# Recognition of Cas2 by an antibody Fv

The target was the CRISPR-associated endoribonuclease Cas2 from Methanohalophilus sp. RSK, and the binder was an antibody Fv of 224 residues.

Target sequence: MPSKYIVVAYDIENDRTRLQIADILQYYGLMRIQYSVFAGEVPSNKINELSSLLFGNSLAESDTITIFPLCKECQDKVITSEPLPQEIKHLSL

Starting design: VH: EVQLVESGGGLIQPGGSLRLSCAASGFPFRLNWLSWVRQAPGKGLEWVSVITISGSTNYADSVKGRFTISRDNSKNTLYLQMNSLRAEDTAVYYCARDSLDTLEYWGQGTLVTVSS VL: DIQMTQSPSSVSASVGDRVTITCRASQGIKKYLAWYQQKPGKAPKLLIYAAKRLQSGVPSRFSGSGSGTDFTLTISSLQPEDFATYYCQQDYDVDVTTFGPGTKVDIK

Folding the sequences together gives this model.
Amino acid sequence: MPSKYIVVAYDIENDRTRLQIADILQYYGLMRIQYSVFAGEVPSNKINELSSLLFGNSLAESDTITIFPLCKECQDKVITSEPLPQEIKHLSL
Amino acid sequence: EVQLVESGGGLIQPGGSLRLSCAASGFPFRLNWLSWVRQAPGKGLEWVSVITISGSTNYADSVKGRFTISRDNSKNTLYLQMNSLRAEDTAVYYCARDSLDTLEYWGQGTLVTVSS
Amino acid sequence: DIQMTQSPSSVSASVGDRVTITCRASQGIKKYLAWYQQKPGKAPKLLIYAAKRLQSGVPSRFSGSGSGTDFTLTISSLQPEDFATYYCQQDYDVDVTTFGPGTKVDIK
């Protein structure tokens, strides 16, 4: 089952919207690594669904969300104070 | 097409109990916050309760301790268990998808009448 | 909880009129206010979110403005299908959302 490692970072003004984004990211099995940054593996066939949920018509003009796909080689080169999450998460279906 | 269909309304005596259901389709149900909103006859909208993706809940003060929101992701169904019903709980009850844009999609409602 | 008020409670207007409805929050909610339209016997319909952003499929004659505590919904040229009740709602509080009491727009 192919998966991709992604990092999602966001800057969202509305606290309620920010909680909803975090809920979505956690459902996909991503782990919080900073206040507004999540990381982890997601099945490749779920990336478009996740993108659609995050980038709907809800973003205010000042809000941003970015998804960074990391290849395995790039993951090994990340410079960080804490290791990136390496757990494979499966969506409950 | 997004659909939300409420059921379980009816006539009940004060102090009684009812469970409302909201059957959902056309969207990834498990990936949305869901709310109940009610409207007494001839009156405005009153938010009742919300359930998050993780299952955390919040309630309006008027229903705390008497109503319980829950969800069953395997059945794409939202529930509202209403206990200790009072006359002032008489209303049409709507379920709504609580999206990033607020209450974007609503069902058609189910009428609960609490009367002797 | 954040209390929402609306004015006027009702307005009589003719097709083609410009209609303005106001909503006030009891404390600052920045721009996190939504507007809904409800016709008799129907569920509410989202018109505007984030004070000024039109929901998909909503005619451009609807517009919203405001921030903080004072908000306005404007219908630039009233159409027959616009006779309804309009509600504002704050979605700023993470725990509790609240609606205004509504403004009924009737045929003059």

All structures and binding effects described here were computed, and none was measured. Numbering is sequential along each chain; binder residues are labelled VH or VL, and unlabelled residues belong to the target.

The starting design lay along the target helix running through Asp15 to Tyr28. VH Arg30, VH Leu31 and VH Ile53 gathered around target Tyr27 at one end. Near the middle, VH Trp33 hydrogen-bonded to Asp23, and VH Asp98 formed a salt bridge with Arg16. Beyond the other end, VL Lys30, VL Lys31 and VL Tyr32 met target Glu13, while VL Tyr49 rested against a separate target loop at Asn57 and Ser58.

## VH p.Pro28Ser

With VH p.Pro28Ser, predicted binding came out about equal to that of the starting design. Neither proline nor serine kept a steady contact with the target from this CDR-H1 position, which probably explained the indifference. Proline was retained.

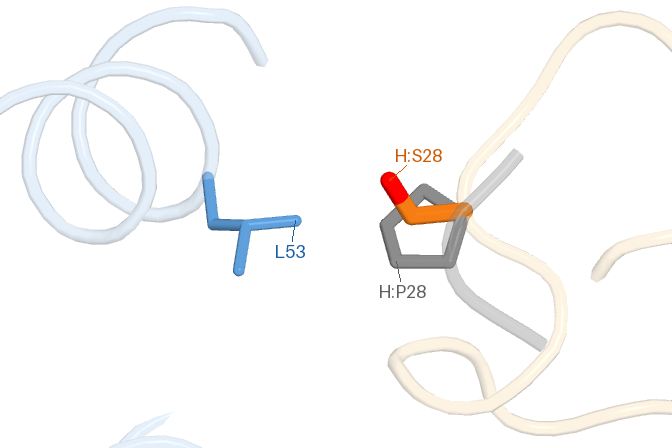
VH p.Pro28Ser near target Leu53, with the old side chain in gray, the new one in orange and the target in blue. The close-ups each come from a single predicted structure, whose polar contacts are dashed; the text counts only contacts that most of the models share.

## VH p.Asp101Ser

With VH p.Asp101Ser in place, the target was predicted to be engaged better than by the starting design. The CDR-H3 aspartate had only grazed target Ser58. Serine lay against Arg16 and hydrogen-bonded to both the side chain and backbone of Thr17. The backbones of VL Asp93 and VL Val94 also gained bonds to Arg16, although some contact with Gln20 was lost.

A carboxylate is costly to withdraw from water without a partner, so a neutral residue may have let the loop settle more easily. This mutant became the best design so far.

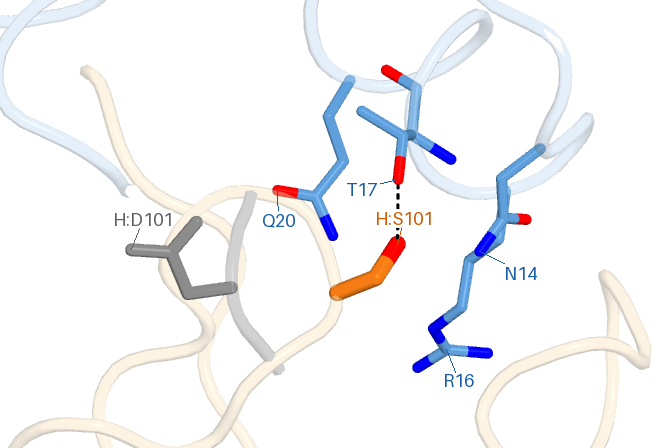
VH p.Asp101Ser with target Asn14, Arg16, Thr17 and Gln20, the old binder superimposed on the new pose.

## VH p.Pro28Asp

The mutant VH p.Pro28Asp preserved predicted target binding. In the best design so far, the proline now rested against target Glu49 and Leu53. Aspartate gave up this packing and put a negative charge near Glu49, yet neither change registered, suggesting a forgiving site. It was not adopted.

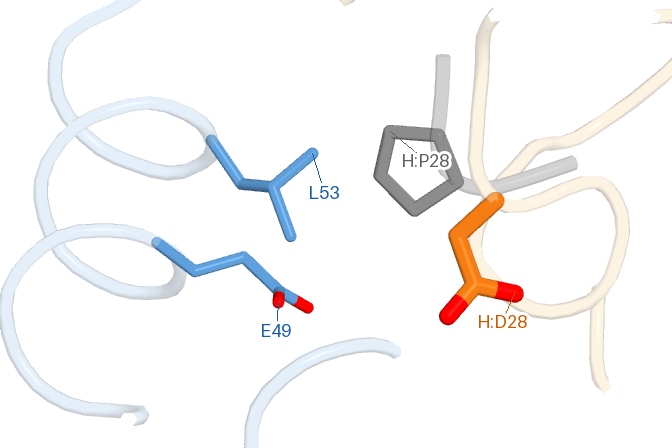
VH p.Pro28Asp beside target Glu49 and Leu53.

## VH p.Ser101Ala, VL p.Tyr32Leu and VL p.Tyr92Thr

According to the model, VH p.Ser101Ala with VL p.Tyr32Leu and VL p.Tyr92Thr likely diminished binding. Alanine lost the serine's hydrogen bonds to target Thr17, though its backbone bonded to Gln20. Leucine kept the tyrosine's contact with Asn14 but lost Glu13. VL position 92 was marginal with either residue.

The removal of two hydrogen-bonding hydroxyls was a plausible cause, but their shares could not be separated. None of the replacements was kept.

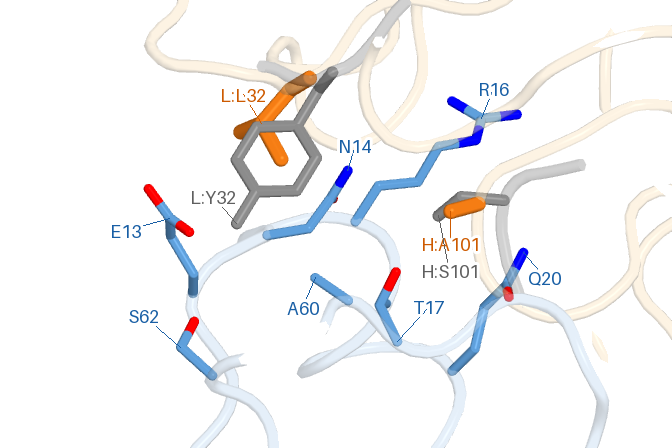
VH p.Ser101Ala and VL p.Tyr32Leu with target Glu13, Asn14, Arg16, Thr17 and Gln20.

## VH p.Trp33Gly

Per the model, VH p.Trp33Gly probably impaired recognition severely. The indole had covered target Arg16, Leu19, Gln20 and Asp23 and hydrogen-bonded to the last of these. With glycine, the binder could not be placed reliably on the target. Tryptophan offers a broad face and a hydrogen-bond donor in one rigid group, which apparently anchored the Fv on the helix. It was retained.

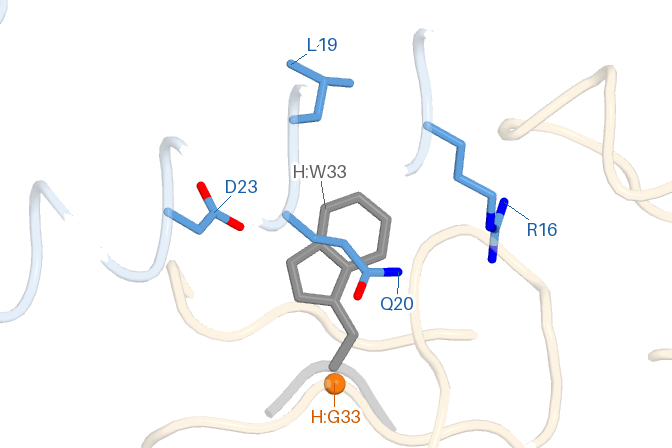
VH p.Trp33Gly, laid onto the earlier design's pose, with target Arg16, Leu19, Gln20 and Asp23.

## VH p.Arg30Pro

Once VH p.Arg30Pro was made, the modelled interaction was strengthened. Arginine had both packed against and hydrogen-bonded to target Tyr27, whereas proline kept only the packing. Elsewhere, the VH Ser99 backbone gained a bond to Asn57.

These contacts did not clearly explain the gain, although proline may have steadied CDR-H1 by restricting its backbone. The replacement was carried forward.

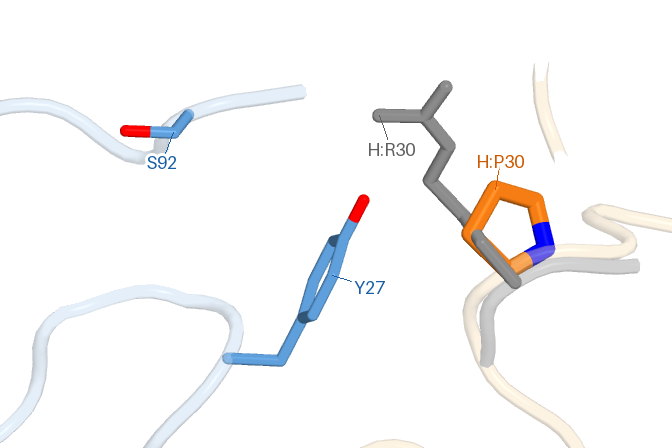
VH p.Arg30Pro beside target Tyr27 and Ser92.

## VH p.Leu31Ile, p.Trp33Arg and p.Thr102Asn

With VH p.Leu31Ile, p.Trp33Arg and p.Thr102Asn, computed binding came out weaker than for the best design so far. Isoleucine kept the leucine's contacts with target Tyr27, Tyr28 and Leu53, and asparagine lost only a glancing touch on Asn57. Arginine, however, gave up the tryptophan's hold on Leu19 and Asp23 and brought a positive charge close to target Arg16.

Given the earlier result with glycine, losing the indole was the likeliest cause. The set was discarded.

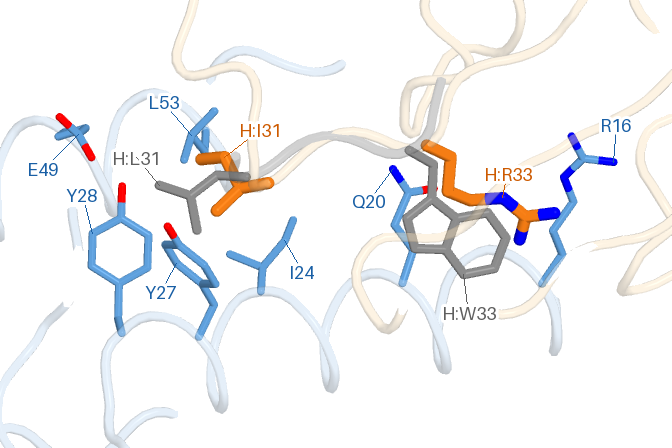
VH p.Leu31Ile and p.Trp33Arg with target Arg16, Gln20, Tyr27, Tyr28 and Leu53.

## VH p.Ser99Asp, VH p.Leu100Asp and VL p.Tyr32Asp

With VH p.Ser99Asp, VH p.Leu100Asp and VL p.Tyr32Asp in place, the modelled target was engaged worse than by the best design so far. VH Asp99 lost the backbone bond to target Asn57. VH Asp100 kept its backbone bond to Gln20 and added contacts with Thr17 and Ser58. VL Asp32 bonded to Asn14 instead of Glu13, and VL Lys31 lost its salt bridge to that glutamate.

The cost of desolvating new carboxylates, together with a looser hold on Glu13, may have outweighed the added contacts. All three were dropped.

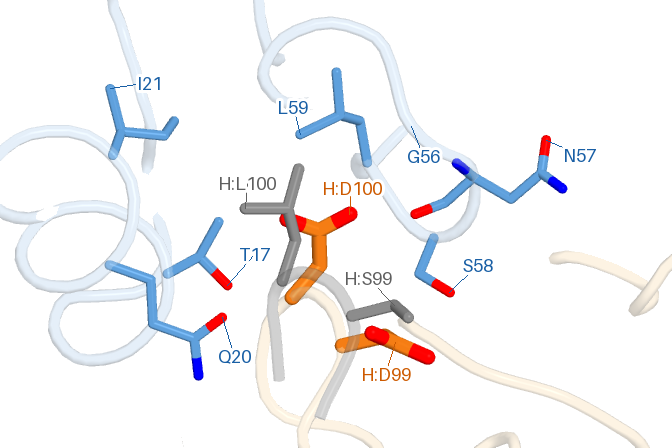
VH p.Leu100Asp and p.Ser99Asp with target Thr17, Gln20, Ile21, Asn57 and Ser58.

## VH p.Pro28Leu and p.Leu100Phe

The mutant carrying VH p.Pro28Leu and p.Leu100Phe showed enhanced predicted binding. VH Leu28 met target Glu49 and Leu53, just as proline had. VH Leu100 had supplied only a backbone bond to Gln20. Phenylalanine kept it, added another to Thr17, and packed among target Thr17, Gln20, Ile21, Ile24, Leu54, Asn57 and Leu59.

The ring appeared to fill a largely hydrophobic pocket between the helices and the adjoining loop. That made it the likelier source of the gain, though it was never tried alone. Both replacements were carried forward.

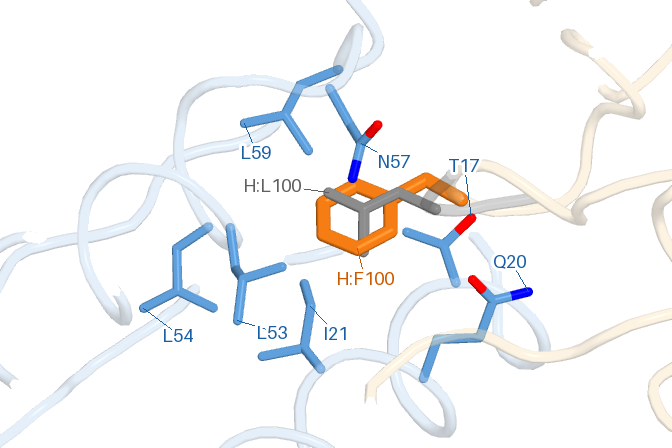
VH p.Leu100Phe among target Thr17, Gln20, Ile21, Leu54, Asn57 and Leu59.

## VH p.Leu31Lys

From what the model indicated, VH p.Leu31Lys likely diminished binding by a wide margin. Lysine touched target Tyr27, Tyr28 and Leu53, as leucine had, and formed a salt bridge with Glu49, but it also approached target Lys46. The new ion pair probably could not repay the cost of placing a charge on a hydrophobic patch near another positive group. Leucine stayed.

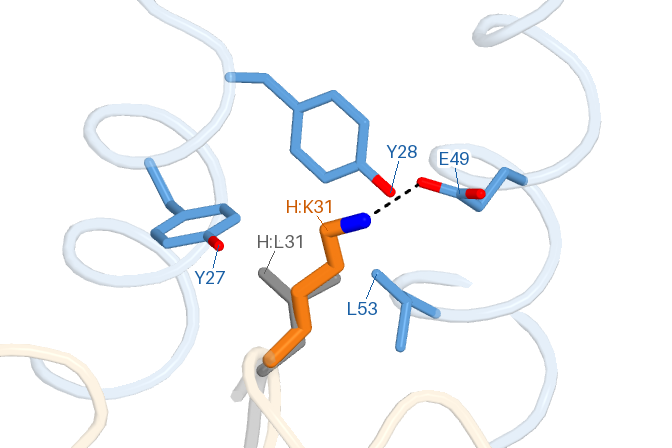
VH p.Leu31Lys with target Tyr27, Tyr28, Glu49 and Leu53.

## VH p.Ile53Leu, VH p.Ser99Pro and VL p.Tyr32Asp

Per the model, VH p.Ile53Leu, VH p.Ser99Pro and VL p.Tyr32Asp together probably impaired recognition. Leucine in CDR-H2 held target Asp23 and Ile24 but no longer reached Tyr27. Proline, like serine, merely brushed Gln20 and Asn57. VL Asp32 again bonded to Asn14 and lost Glu13, an unsuitable partner for another acid.

This aspartate had now appeared in two mutants with weaker predicted binding, which implicated it without isolating it. The best design so far was unchanged.

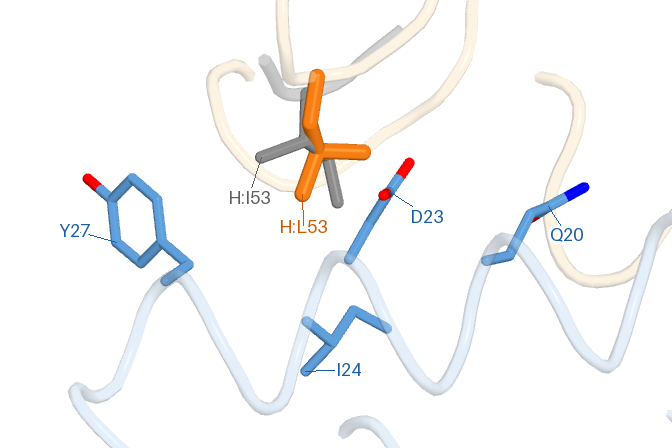
VH p.Ile53Leu with target Gln20, Asp23, Ile24 and Tyr27.

## VH p.Leu31Val, VH p.Ser101Ile and VL p.Asp91Leu

Once VH p.Leu31Val, VH p.Ser101Ile and VL p.Asp91Leu were made, the predicted interaction was strengthened. Valine kept target Tyr27 and Leu53 but fell short of Tyr28. Isoleucine exchanged the serine's contacts with Arg16 and Thr17 for packing against Asn14, Ser58 and Ala60. VL Leu91 retained the backbone bond to Asn14 and added packing against Arg16. Nearby, VH Ser99, VH Phe100 and VH Thr102 all gained contacts with Ser58, while VH Trp33 lost some packing.

The serine's hydrogen bonds were therefore replaceable, perhaps because added nonpolar surface and a closer fit to the target loop compensated. All three replacements were carried forward.

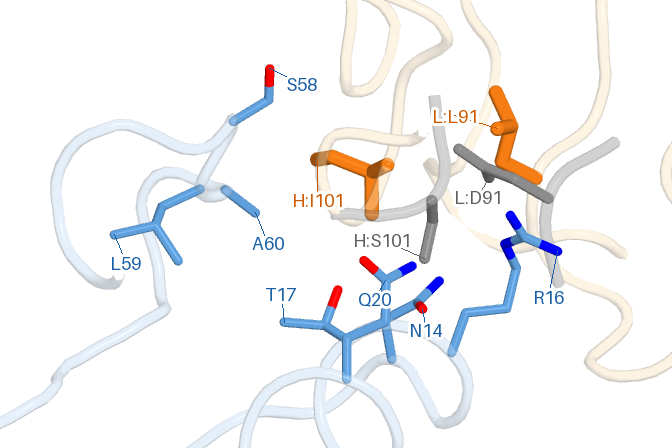
VH p.Ser101Ile and VL p.Asp91Leu with target Asn14, Arg16, Thr17, Ser58 and Ala60.

## VL p.Ala50Glu and p.Arg53Pro

With VL p.Ala50Glu and p.Arg53Pro, predicted binding came out weaker than for the best design so far. Where alanine had skimmed target Ala60, glutamate packed against it and bonded to the Glu61 backbone. Proline, however, lost the arginine's bond to the Leu59 backbone and its packing against Ala60 and Glu61. VH Thr102 also let go of Ser58.

Besides shedding contacts, the pair made CDR-L2 more negative beside an acidic target residue, which may have contributed. Neither was kept.

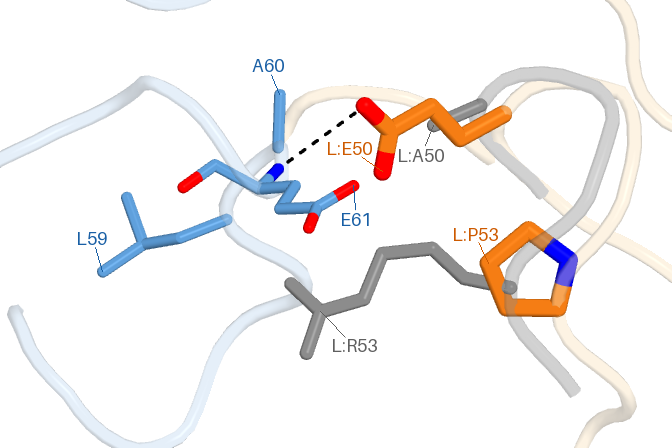
VL p.Ala50Glu and p.Arg53Pro with target Leu59, Ala60 and Glu61.

## VL p.Tyr32Thr and p.Leu91Gln

With VL p.Tyr32Thr and p.Leu91Gln in place, the target was predicted to be engaged far worse than by the best design so far. The short threonine lost target Glu13 and scarcely reached Asn14. Glutamine still lay against Arg16 but lacked the backbone bond to Asn14. VL Lys31 also lost its bonds to Glu13 and Ser62.

The VL grip on Glu13 and Asn14 thus seemed to loosen at several points at once. Both replacements were rejected.

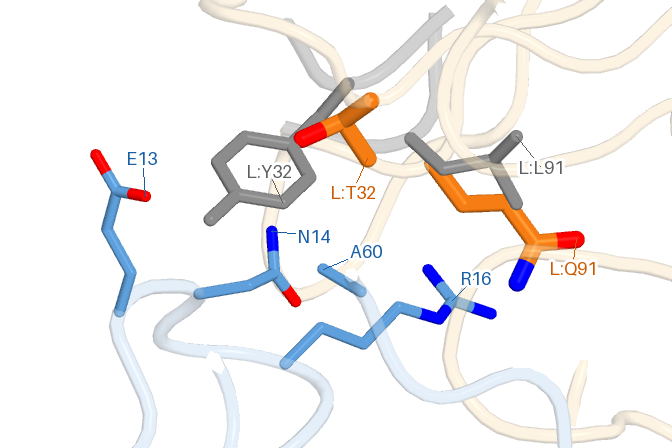
VL p.Tyr32Thr and p.Leu91Gln with target Glu13, Asn14, Arg16 and Ala60.

## VH p.Asp98Glu, VL p.Lys30Arg and VL p.Val96Thr

The mutant combining VH p.Asp98Glu, VL p.Lys30Arg and VL p.Val96Thr preserved computed binding. The first two replacements conserved charge and kept their salt bridges, to target Arg16 and Glu13 respectively. Threonine gained a backbone bond to Arg16, where valine had made no lasting contact, but no net benefit followed. The set was not adopted.

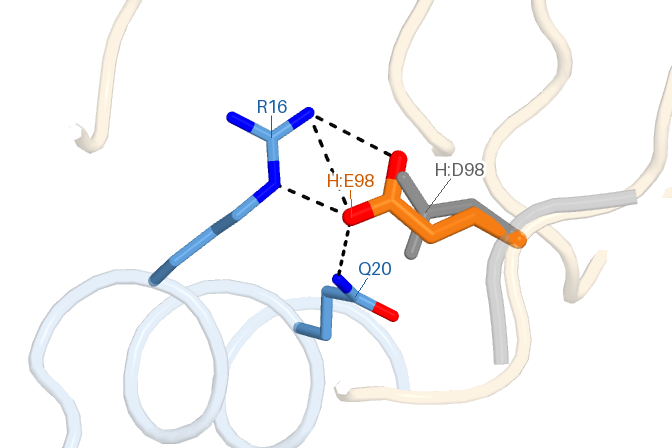
VH p.Asp98Glu in the triple mutant, with target Arg16 and Gln20.

## VL p.Lys30Arg

Judging from the model, VL p.Lys30Arg alone likely had no effect on binding. Both side chains lay against target Glu13 and paired with its carboxylate, suggesting that the shape of the positive group mattered little. Lysine remained.

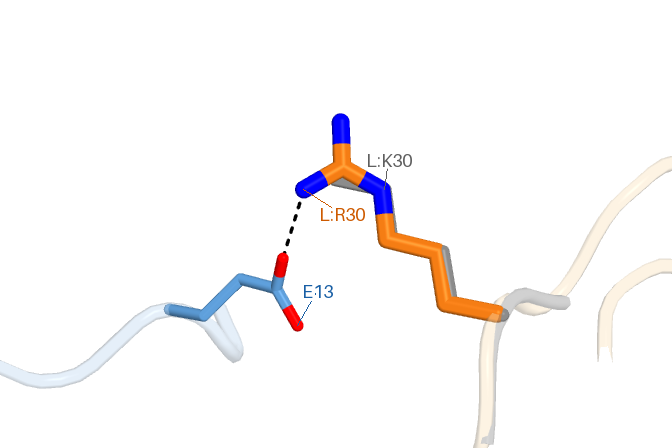
VL p.Lys30Arg beside target Glu13.

## VH p.Asp98Glu

Per the model, VH p.Asp98Glu alone probably left recognition intact. Glutamate kept the salt bridge to target Arg16 and the hydrogen bond to Gln20, and added packing against the latter. Neighbouring CDR-H3 residues gained some contacts and lost others, apparently accommodating the extra methylene at no net cost. Aspartate remained.

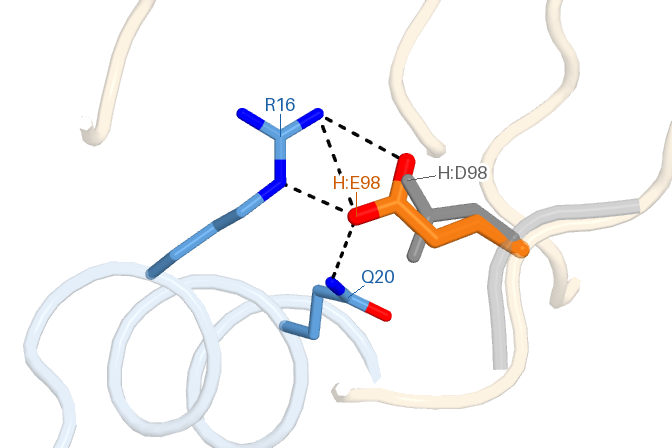
VH p.Asp98Glu alone, with target Arg16 and Gln20.

## VH p.Val31Leu

Once VH p.Val31Leu was made, the modelled interaction was preserved as in the best design so far. The restored leucine regained target Tyr28, while VH Ile53 lost Tyr27 and VH Phe100 lost its backbone bond to Gln20. This reversion suggested that the earlier joint gain owed more to VH Ile101, VL Leu91 or both than to the valine. Valine nevertheless stayed.

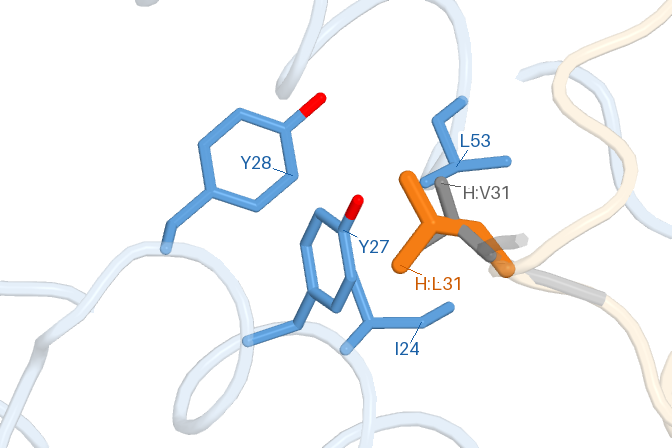
VH p.Val31Leu with target Ile24, Tyr27, Tyr28 and Leu53.

## The final design

The best design overall carried VH p.Pro28Leu, p.Arg30Pro, p.Leu31Val, p.Leu100Phe and p.Asp101Ile, together with VL p.Asp91Leu. Its predicted binding was far better than that of the starting design, and its interface was modelled with confidence.

Final design: VH: EVQLVESGGGLIQPGGSLRLSCAASGFLFPVNWLSWVRQAPGKGLEWVSVITISGSTNYADSVKGRFTISRDNSKNTLYLQMNSLRAEDTAVYYCARDSFITLEYWGQGTLVTVSS VL: DIQMTQSPSSVSASVGDRVTITCRASQGIKKYLAWYQQKPGKAPKLLIYAAKRLQSGVPSRFSGSGSGTDFTLTISSLQPEDFATYYCQQLYDVDVTTFGPGTKVDIK

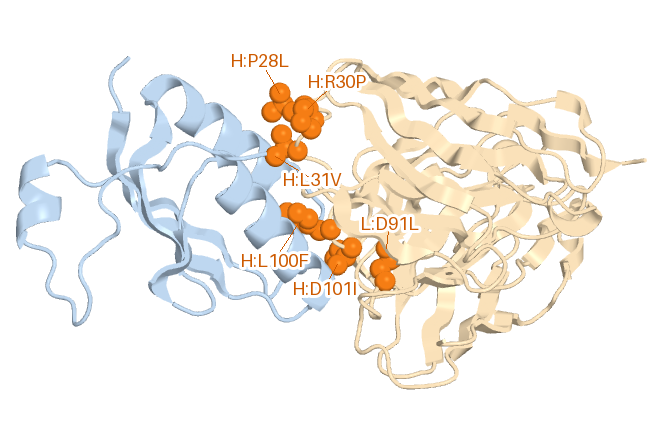
The final complex, with the target in pale blue, the binder in pale orange and side chains differing from the start as orange spheres.

## What the predictions favored

Along the target helix, the predictions favored tryptophan at VH 33, facing Leu19, Gln20 and Asp23, with either acidic residue at VH 98 opposite Arg16. Around target Tyr27 they favored nonpolar side chains: proline at VH 30 and valine or leucine at VH 31, supported by VH Ile53. VH 28 tolerated varied chemistry.

The better designs placed an aromatic ring at VH 100, in the pocket by target Ile21, Ile24 and Leu59, and aliphatic side chains at VH 101 and VL 91. They held Glu13 with VL Tyr32, VL Lys31 and either lysine or arginine at VL 30, and reached the Leu59 to Glu61 loop with VL Arg53. Most of these preferences rested on combined replacements and were less certain individually.

The changes to avoid, by these predictions, were removing the indole at VH 33, putting a positive charge at VH 31 and, more tentatively, shortening VL Tyr32 or adding acids at VH 99 to 101 or in CDR-L2. A new salt bridge or hydrogen bond did not guarantee better predicted binding when its surroundings suited it poorly.